The starting design is an 88-residue minibinder aimed at an ArsR family transcriptional regulator from Rhizobium.

Starting design: DEEDENEVIEVTIEVDGKKFTLKGNKNPIYNKLLIFLFLFFYRAAKSEELLSKLKMTPEEAKELAEKIKKGDKKAFEEAKKKLKDFIQ

Target: MLGDDGELAAYFSALANAHRLAVLRTLAEGEICVRELALRIGLGRSALSQHLNILRRHQLVKQRREAQTTYFSLSGSRSDKALLLVNTILFPYGVQLSMFGFSDVTRDGV

Computed backbone of the complex, before any changes:
């Protein structure tokens, strides 16, 4: 039951995070080095690295190393489709928060 | 806790200032997908770009979204296949 459903749910979960969405939107403006990306997002390097790894696993971003500097950019077709999906589903932000707060009217708050 | 696939658990979401009640169940993975599939097709019905890529009319997308909301499992599976093809 969870094979295909689990994989698709993981894809949505990768997109359902404010920091990862900010990363994708920032990269839509162009390739940027990890240091500058961390500053724009307002994250420490370790936290940003974890988000970037999740996005890379879903083939939404790609990495390029030049000398001692690491750059990230959108992957192309897959990231374009992901951004279209996100812009369609999660605008405005309030929708994302309500999906986790208003379930289960037939259960006693379990 | 045992999962009860026959027990309807209502999931309420808000989209564009409107509240919708979806017929989910006890399976959290199913409920997450139910919400995303509903939102995707509900909003796709209003997007010429998405309708073109999905090869659907606005009416087809609206109908699919309504069936998903009501817990129609056949519609749920159809919607999953369309989304998987889209994100490829």
């Amino acid at each position: 039951m969870l094979g295909d459903d689990g994989e698709l749910a993981a894809y949505f979960s990768a997109l359902a995070n404010a920091h990862r969405l900010a990363v994708l939107r920032t990269l839509a403006e162009g390739e940027i080095c990890v240091r500058e990306l961390a500053l724009r997002i307002g994250l420490g390097r370790s936290a940003l690295s974890q988000h970037l790894n999740i996005l890379r696993r879903h083939q939404l971003v790609k990495q390029r190393r030049e000398a001692q500097t690491t750059y990230f950019s959108l992957s192309g077709s897959r990231s374009d489709k992901a951004l279209l999906l996100v812009n369609t589903i999660l605008f405005p932000y309030g929708v994302q928060l309500s999906m986790f707060g208003f379930s289960d009217v037939t259960r006693d708050g379990v | 806790d045992e999962e009860d696939e026959n027990e309807v658990i209502e999931v309420t979401i808000e989209v564009d200032g409107k509240k919708f009640t979806l017929k989910g169940n006890k399976n959290p993975i199913y409920n997450k997908l139910l919400i995303f599939l509903f939102l995707f097709f509900y909003r796709a019905a209003k997007s010429e770009e998405l309708l073109s890529k999905l090869k659907m009319t606005p009416e087809e997308a609206k109908e699919l979204a309504e069936k998903i909301k009501k817990g129609d499992k056949k519609a749920f599976e159809e919607a999953k296949k369309k989304l998987k093809d889209f994100i490829q």

The binder's second helix lays Leu33 and Phe36 against target Phe12, and Phe40 against target Leu85 and Ile89. Its third helix covers target Leu84, while its fifth pairs Lys80 and Lys84 with target Asp5 and Asp4. All structures and outcomes here are computed predictions, with nothing measured in an assay. Residues are the binder's unless marked as the target's.

## Round 1

What does swapping lysine 32 to phenylalanine do? The design scores below the start. Lys32 only grazes target Ser13, whereas the ring meets target Ala9, Phe12 and Phe102, so added hydrophobic contact alone is apparently not enough.

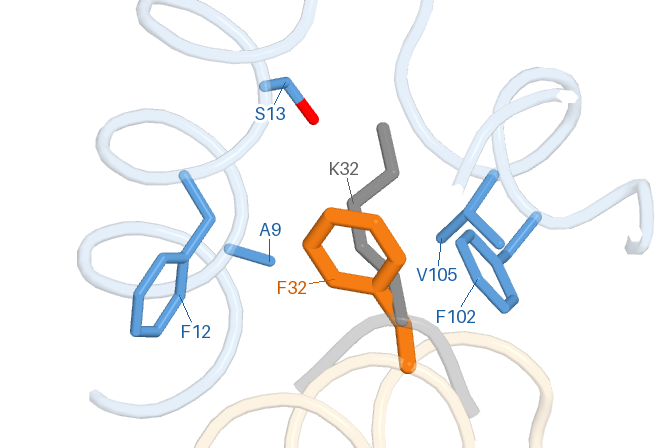
Lysine 32 (gray) to phenylalanine (orange), with target Ala9, Phe12 and Phe102 (blue). Dashes in these pictures mark polar contacts in a single prediction; the discussion ignores those that don't recur across predictions.

## Round 2

Does lysine 84 to arginine matter? Predicted affinity is about unchanged, and lysine stays. Both positive side chains form a salt bridge with target Asp4 and rest against target Leu8.

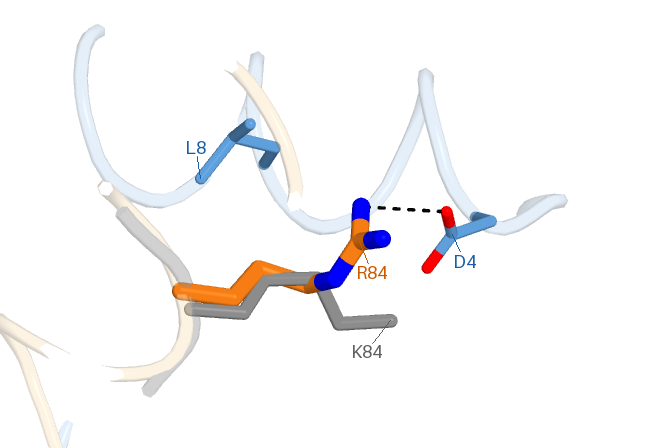
Lysine 84 to arginine, with target Asp4 and Leu8.

## Round 3

What about glutamate 10 to lysine, valine 11 to proline, phenylalanine 36 to tyrosine and phenylalanine 40 to arginine? The modelled interaction gets weaker, and the binder shifts. Arg40 brings charge against hydrophobic target Phe12, Leu85 and Ile89, a plausible cost, though Pro11 could also disturb its strand.

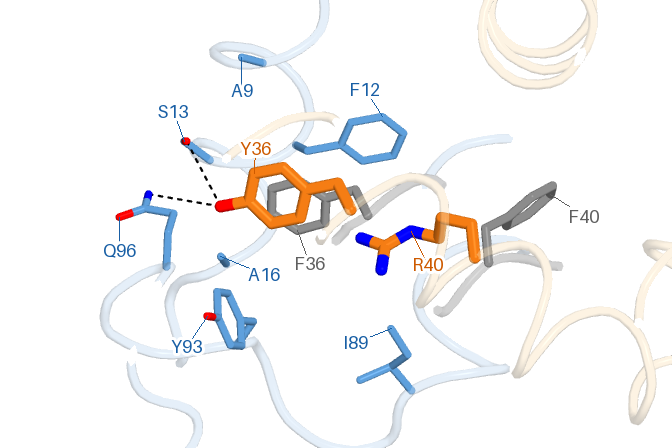
Phenylalanine 36 to tyrosine and phenylalanine 40 to arginine, with target Phe12 and Ile89.

## Round 4

How do glutamate 14 to leucine, valine 15 to lysine, isoleucine 35 to valine and phenylalanine 86 to tryptophan fare? They are expected to reduce affinity. Trp86 adds target Leu85 and a backbone hydrogen bond to target Lys81, but Lys15 puts charge near target Ile89 and Phe91, possibly offsetting that.

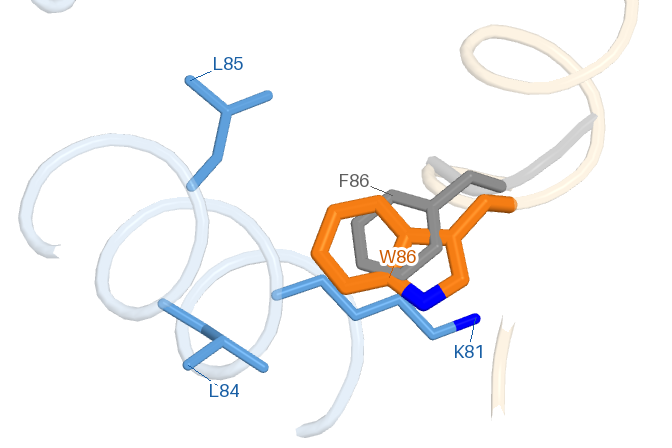
Phenylalanine 86 to tryptophan, with target Lys81, Leu84 and Leu85.

## Round 5

What follows from aspartate 1 to asparagine, lysine 26 to isoleucine, leucine 39 to methionine and alanine 44 to valine? The design scores below the start. Met39 trades glancing contacts for packing against target Phe100, and the others make no lasting contact, leaving the decline unexplained.

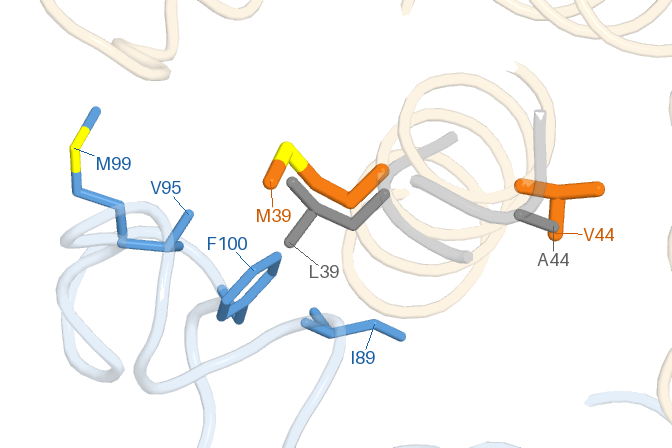
Leucine 39 to methionine and alanine 44 to valine, with target Ile89 and Phe100.

## Round 6

What about leucine 37 to phenylalanine, arginine 43 to histidine, phenylalanine 76 to tyrosine and leucine 83 to isoleucine? They are predicted to stabilize the complex, giving a new running best. In a shifted pose, Phe37 reaches target Leu8, His43 settles against target Ile89, and Tyr76 hydrogen-bonds to target Asp5. Ile83 keeps target Phe12 but leaves Leu8. No swap can be credited alone.

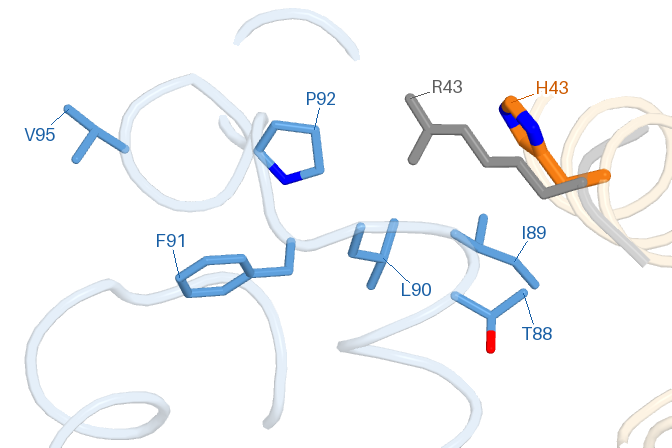
Arginine 43 to histidine, with target Thr88, Ile89 and Pro92.

## Round 7

How do isoleucine 29 to asparagine, leucine 33 to isoleucine, lysine 53 to arginine and aspartate 85 to asparagine compare? They score below the running best. Asn29 lets go of target Asp5, and Ile33 loses target Leu8 and Phe12, suggesting that leucine's shape fits this patch better.

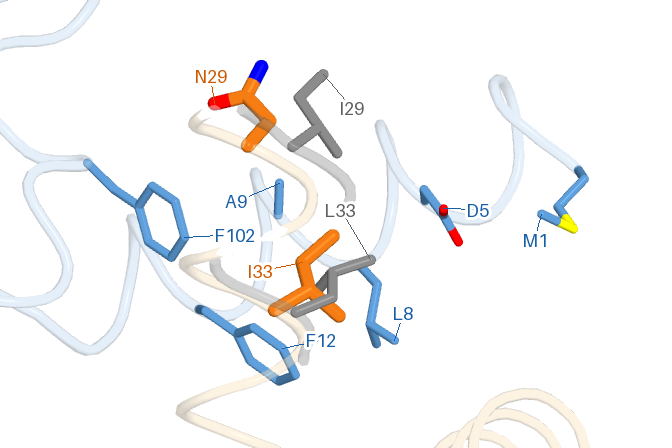
Leucine 33 to isoleucine and isoleucine 29 to asparagine, with target Asp5, Leu8 and Phe12.

## Round 8

What comes of glutamate 49 to phenylalanine, lysine 53 to glutamate, lysine 80 to isoleucine and isoleucine 87 to valine? The modelled interaction weakens. Uncharged Ile80 cannot keep the salt bridge to target Asp5, Glu53 leaves target Leu84, and Val87 loses a backbone hydrogen bond to target Arg78. Each loss may contribute.

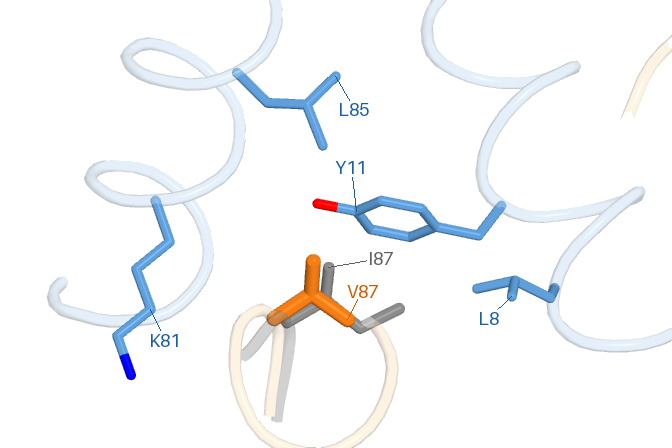
Isoleucine 87 to valine, with target Tyr11 and Leu85.

## Round 9

And aspartate 16 to phenylalanine, lysine 80 to arginine, lysine 84 to tyrosine and phenylalanine 86 to methionine? These are predicted to destabilize the complex. Arg80 preserves its salt bridge, but Tyr84 forfeits the one to target Asp4, and Met86 withdraws from target Leu84. That may outweigh Phe16's new packing against target Pro92 and Tyr93.

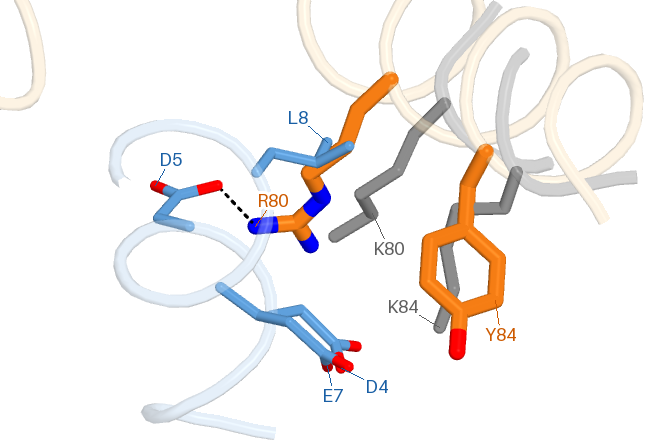
Lysine 80 to arginine and lysine 84 to tyrosine, with target Asp4 and Asp5.

## Round 10

What does isoleucine 83 to phenylalanine do? It is expected to reduce affinity. Ile83 touches target Phe12, while the ring also reaches target Leu8, Tyr11 and Leu85. Lys32 loses target Gly101, hinting that the extra bulk disturbs the fit elsewhere.

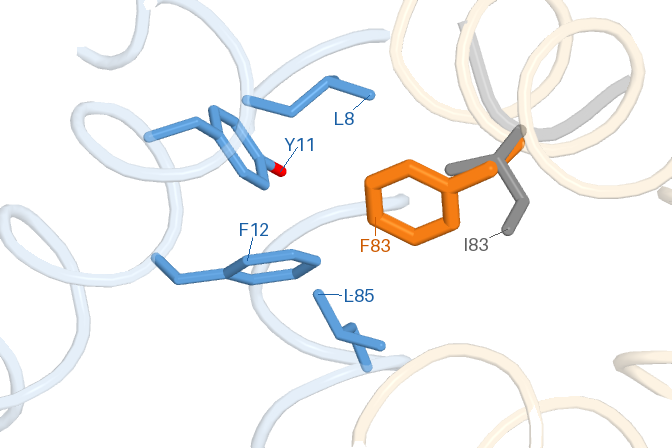
Isoleucine 83 to phenylalanine, with target Leu8, Tyr11, Phe12 and Leu85.

## Round 11

How does leucine 50 to valine fare? The modelled interaction gets stronger, and the swap is kept. Both side chains touch target Leu84 and Thr88. The smaller one may let the binder settle differently: Ile13, Val15 and Leu39 gain target Met99, Val95 and Ile89 respectively, though some other contacts lapse.

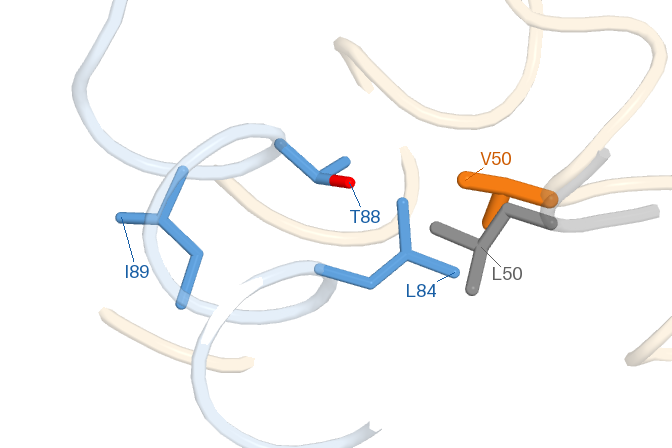
Leucine 50 to valine, with target Leu84 and Thr88.

## Round 12

What comes of phenylalanine 36 to proline, histidine 43 to arginine, glutamate 49 to valine and tyrosine 76 to phenylalanine? The design scores above the running best and replaces it. His43 hydrogen-bonds to the target backbone at Thr88 and Ile89, whereas the longer Arg43 does so at Ile89, Leu90, Phe91 and Tyr93. This network may outweigh the other three positions' lost contacts, including the hydrogen bond to target Asp5.

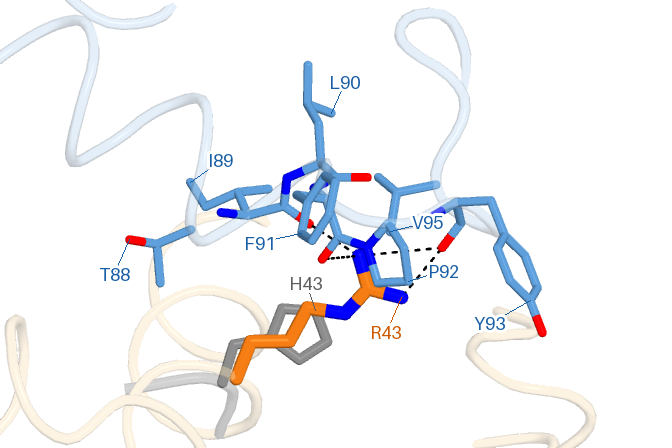
Histidine 43 to arginine, with target Ile89, Leu90, Phe91 and Tyr93.

## Round 13

What about leucine 33 to glutamine, arginine 43 to threonine, alanine 44 to serine and lysine 84 to glutamine? The modelled interaction gets far weaker. Polar Gln33 retains only target Ala9, short Thr43 bonds to target Tyr93 but loses the backbone network, and Gln84 drops the salt bridge to target Asp4. The losses probably add up.

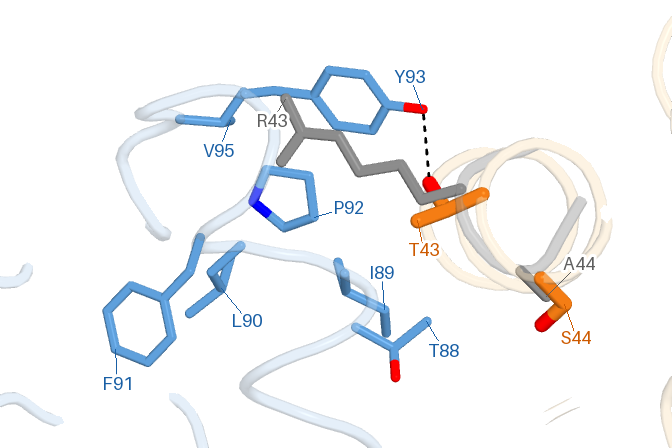
Arginine 43 to threonine and alanine 44 to serine, with target Thr88, Pro92 and Tyr93.

## Round 14

How do isoleucine 35 to valine, phenylalanine 37 to leucine, valine 50 to tyrosine and phenylalanine 76 to isoleucine compare? They score far below the running best. Leu37 loses target Leu8 and Phe12. Tyr50 adds hydrogen bonds to target Leu84, Leu85 and Thr88, but its bulk may displace neighbours, since Leu39, Phe40 and Arg43 all shed contacts.

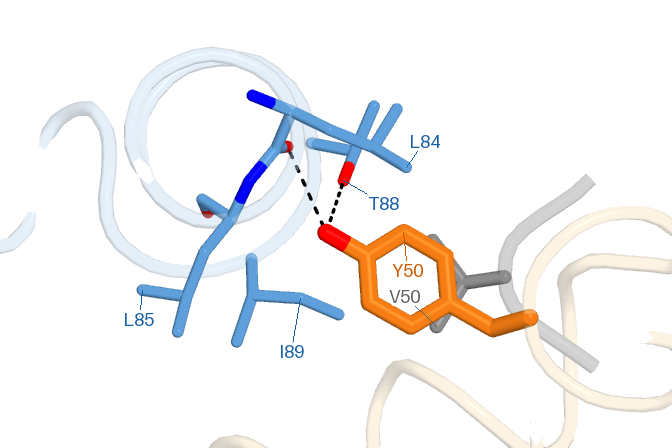
Valine 50 to tyrosine, with target Leu84, Leu85 and Thr88.

## Round 15

And lysine 32 to phenylalanine, isoleucine 35 to valine, valine 50 to isoleucine and lysine 74 to glutamate? Together they are expected to reduce affinity. Phe32 again spreads over target Ala9 and Phe12, but Val35 only brushes target Phe100, Ile50 loses target Thr88, and Arg43's network thins, which may matter more.

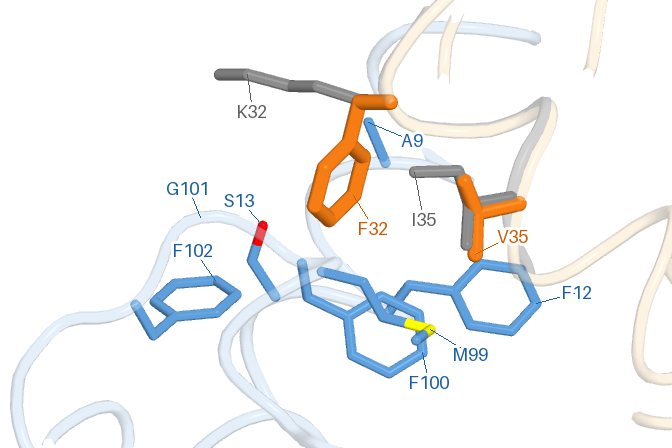
Lysine 32 to phenylalanine and isoleucine 35 to valine, with target Phe12 and Phe100.

## Round 16

What follows from aspartate 16 to asparagine, leucine 33 to glutamate, leucine 39 to methionine and phenylalanine 86 to histidine? The design scores far below the running best and cannot be placed reliably on the target. One possible cause is the charge introduced where Leu33 meets target Leu8 and Phe12.

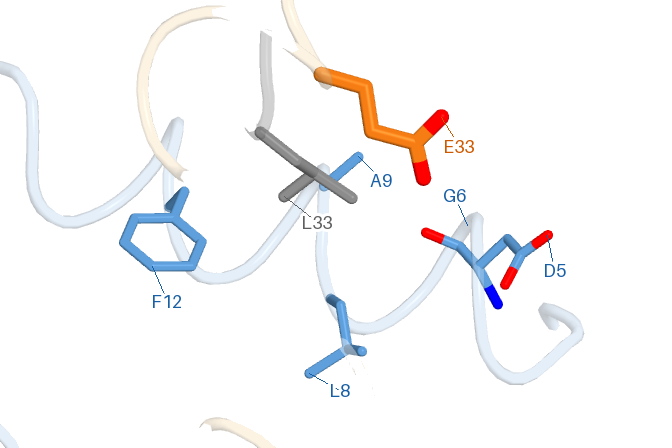
Leucine 33 to glutamate, with target Asp5, Leu8 and Phe12.

## Round 17

How do isoleucine 29 to threonine, leucine 39 to phenylalanine, arginine 43 to glutamine and isoleucine 87 to valine fare? They are predicted to destabilize the complex. Gln43 lacks arginine's bonds to the target backbone, and Phe39 gives up target Ile89 and Val95. Val87's gains at target Leu85 and Arg78 seemingly fail to compensate.

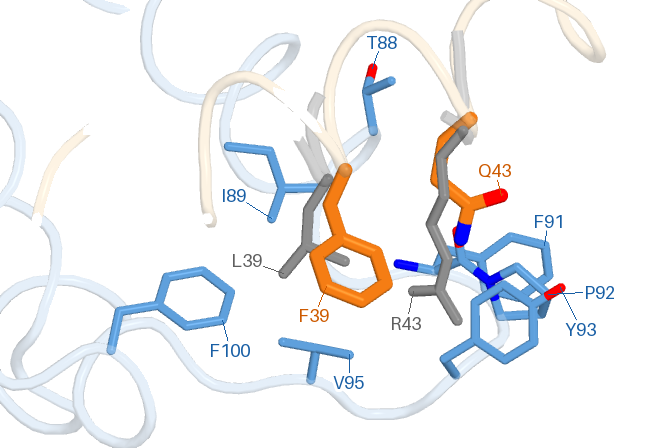
Arginine 43 to glutamine and leucine 39 to phenylalanine, with target Ile89, Tyr93 and Phe100.

## Round 18

What about isoleucine 29 to alanine, proline 36 to phenylalanine, phenylalanine 37 to leucine and glutamate 78 to lysine? The modelled interaction gets much weaker. Phe36 adds target Leu85 and Ile89, but Ala29 and Leu37 lose their hold on the target's first helix and Arg43's network shrinks, plausibly costing more.

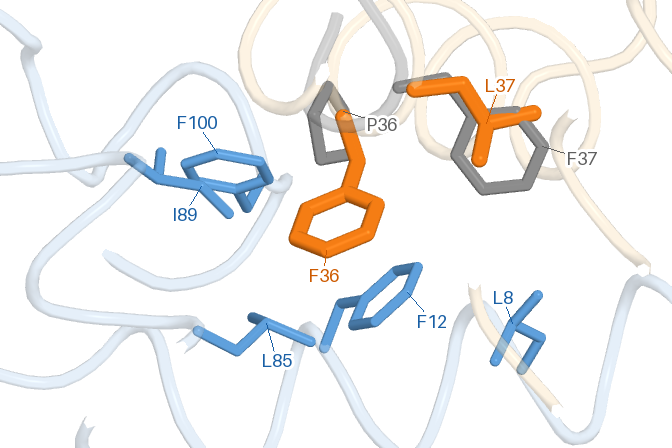
Proline 36 to phenylalanine and phenylalanine 37 to leucine, with target Leu8, Phe12 and Ile89.

## The overall best

Which design comes out ahead? The one from round 12 scores far above the start, with a confidently predicted interface. It carries Pro36, Phe37, Val49, Val50 and Ile83, while positions 43 and 76 are back to their starting residues.

Final design: DEEDENEVIEVTIEVDGKKFTLKGNKNPIYNKLLIPFFLFFYRAAKSEVVLSKLKMTPEEAKELAEKIKKGDKKAFEEAKKKIKDFIQ

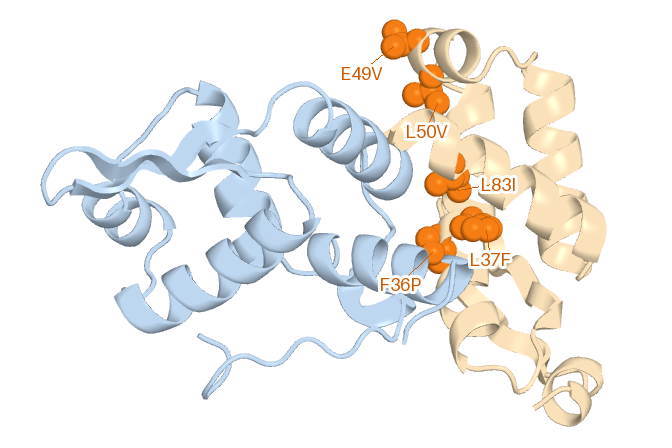
The final complex, with the target pale blue, the binder pale orange and side chains that differ from the start as orange spheres.

What does this target want from a binder? The predictions favor a closely fitted hydrophobic face: Leu33, Phe37 and Ile83 on the patch around target Leu8 and Phe12, Ile35 and Pro36 at target Phe100, and Leu39, Phe40, a compact Val50 and Phe86 along target Leu84 to Ile89. Around it they favor Arg43 bonding to the target backbone from Ile89 to Tyr93, and positive side chains at 80 and 84 facing target Asp5 and Asp4.

Most of these preferences are inferred from grouped swaps, as is the case against polar or charged residues at 33 and 40 and leucine at 37. Single swaps argue directly for valine over leucine at 50 and against phenylalanine at 32 or 83, where touching more of the target still lowers predicted affinity.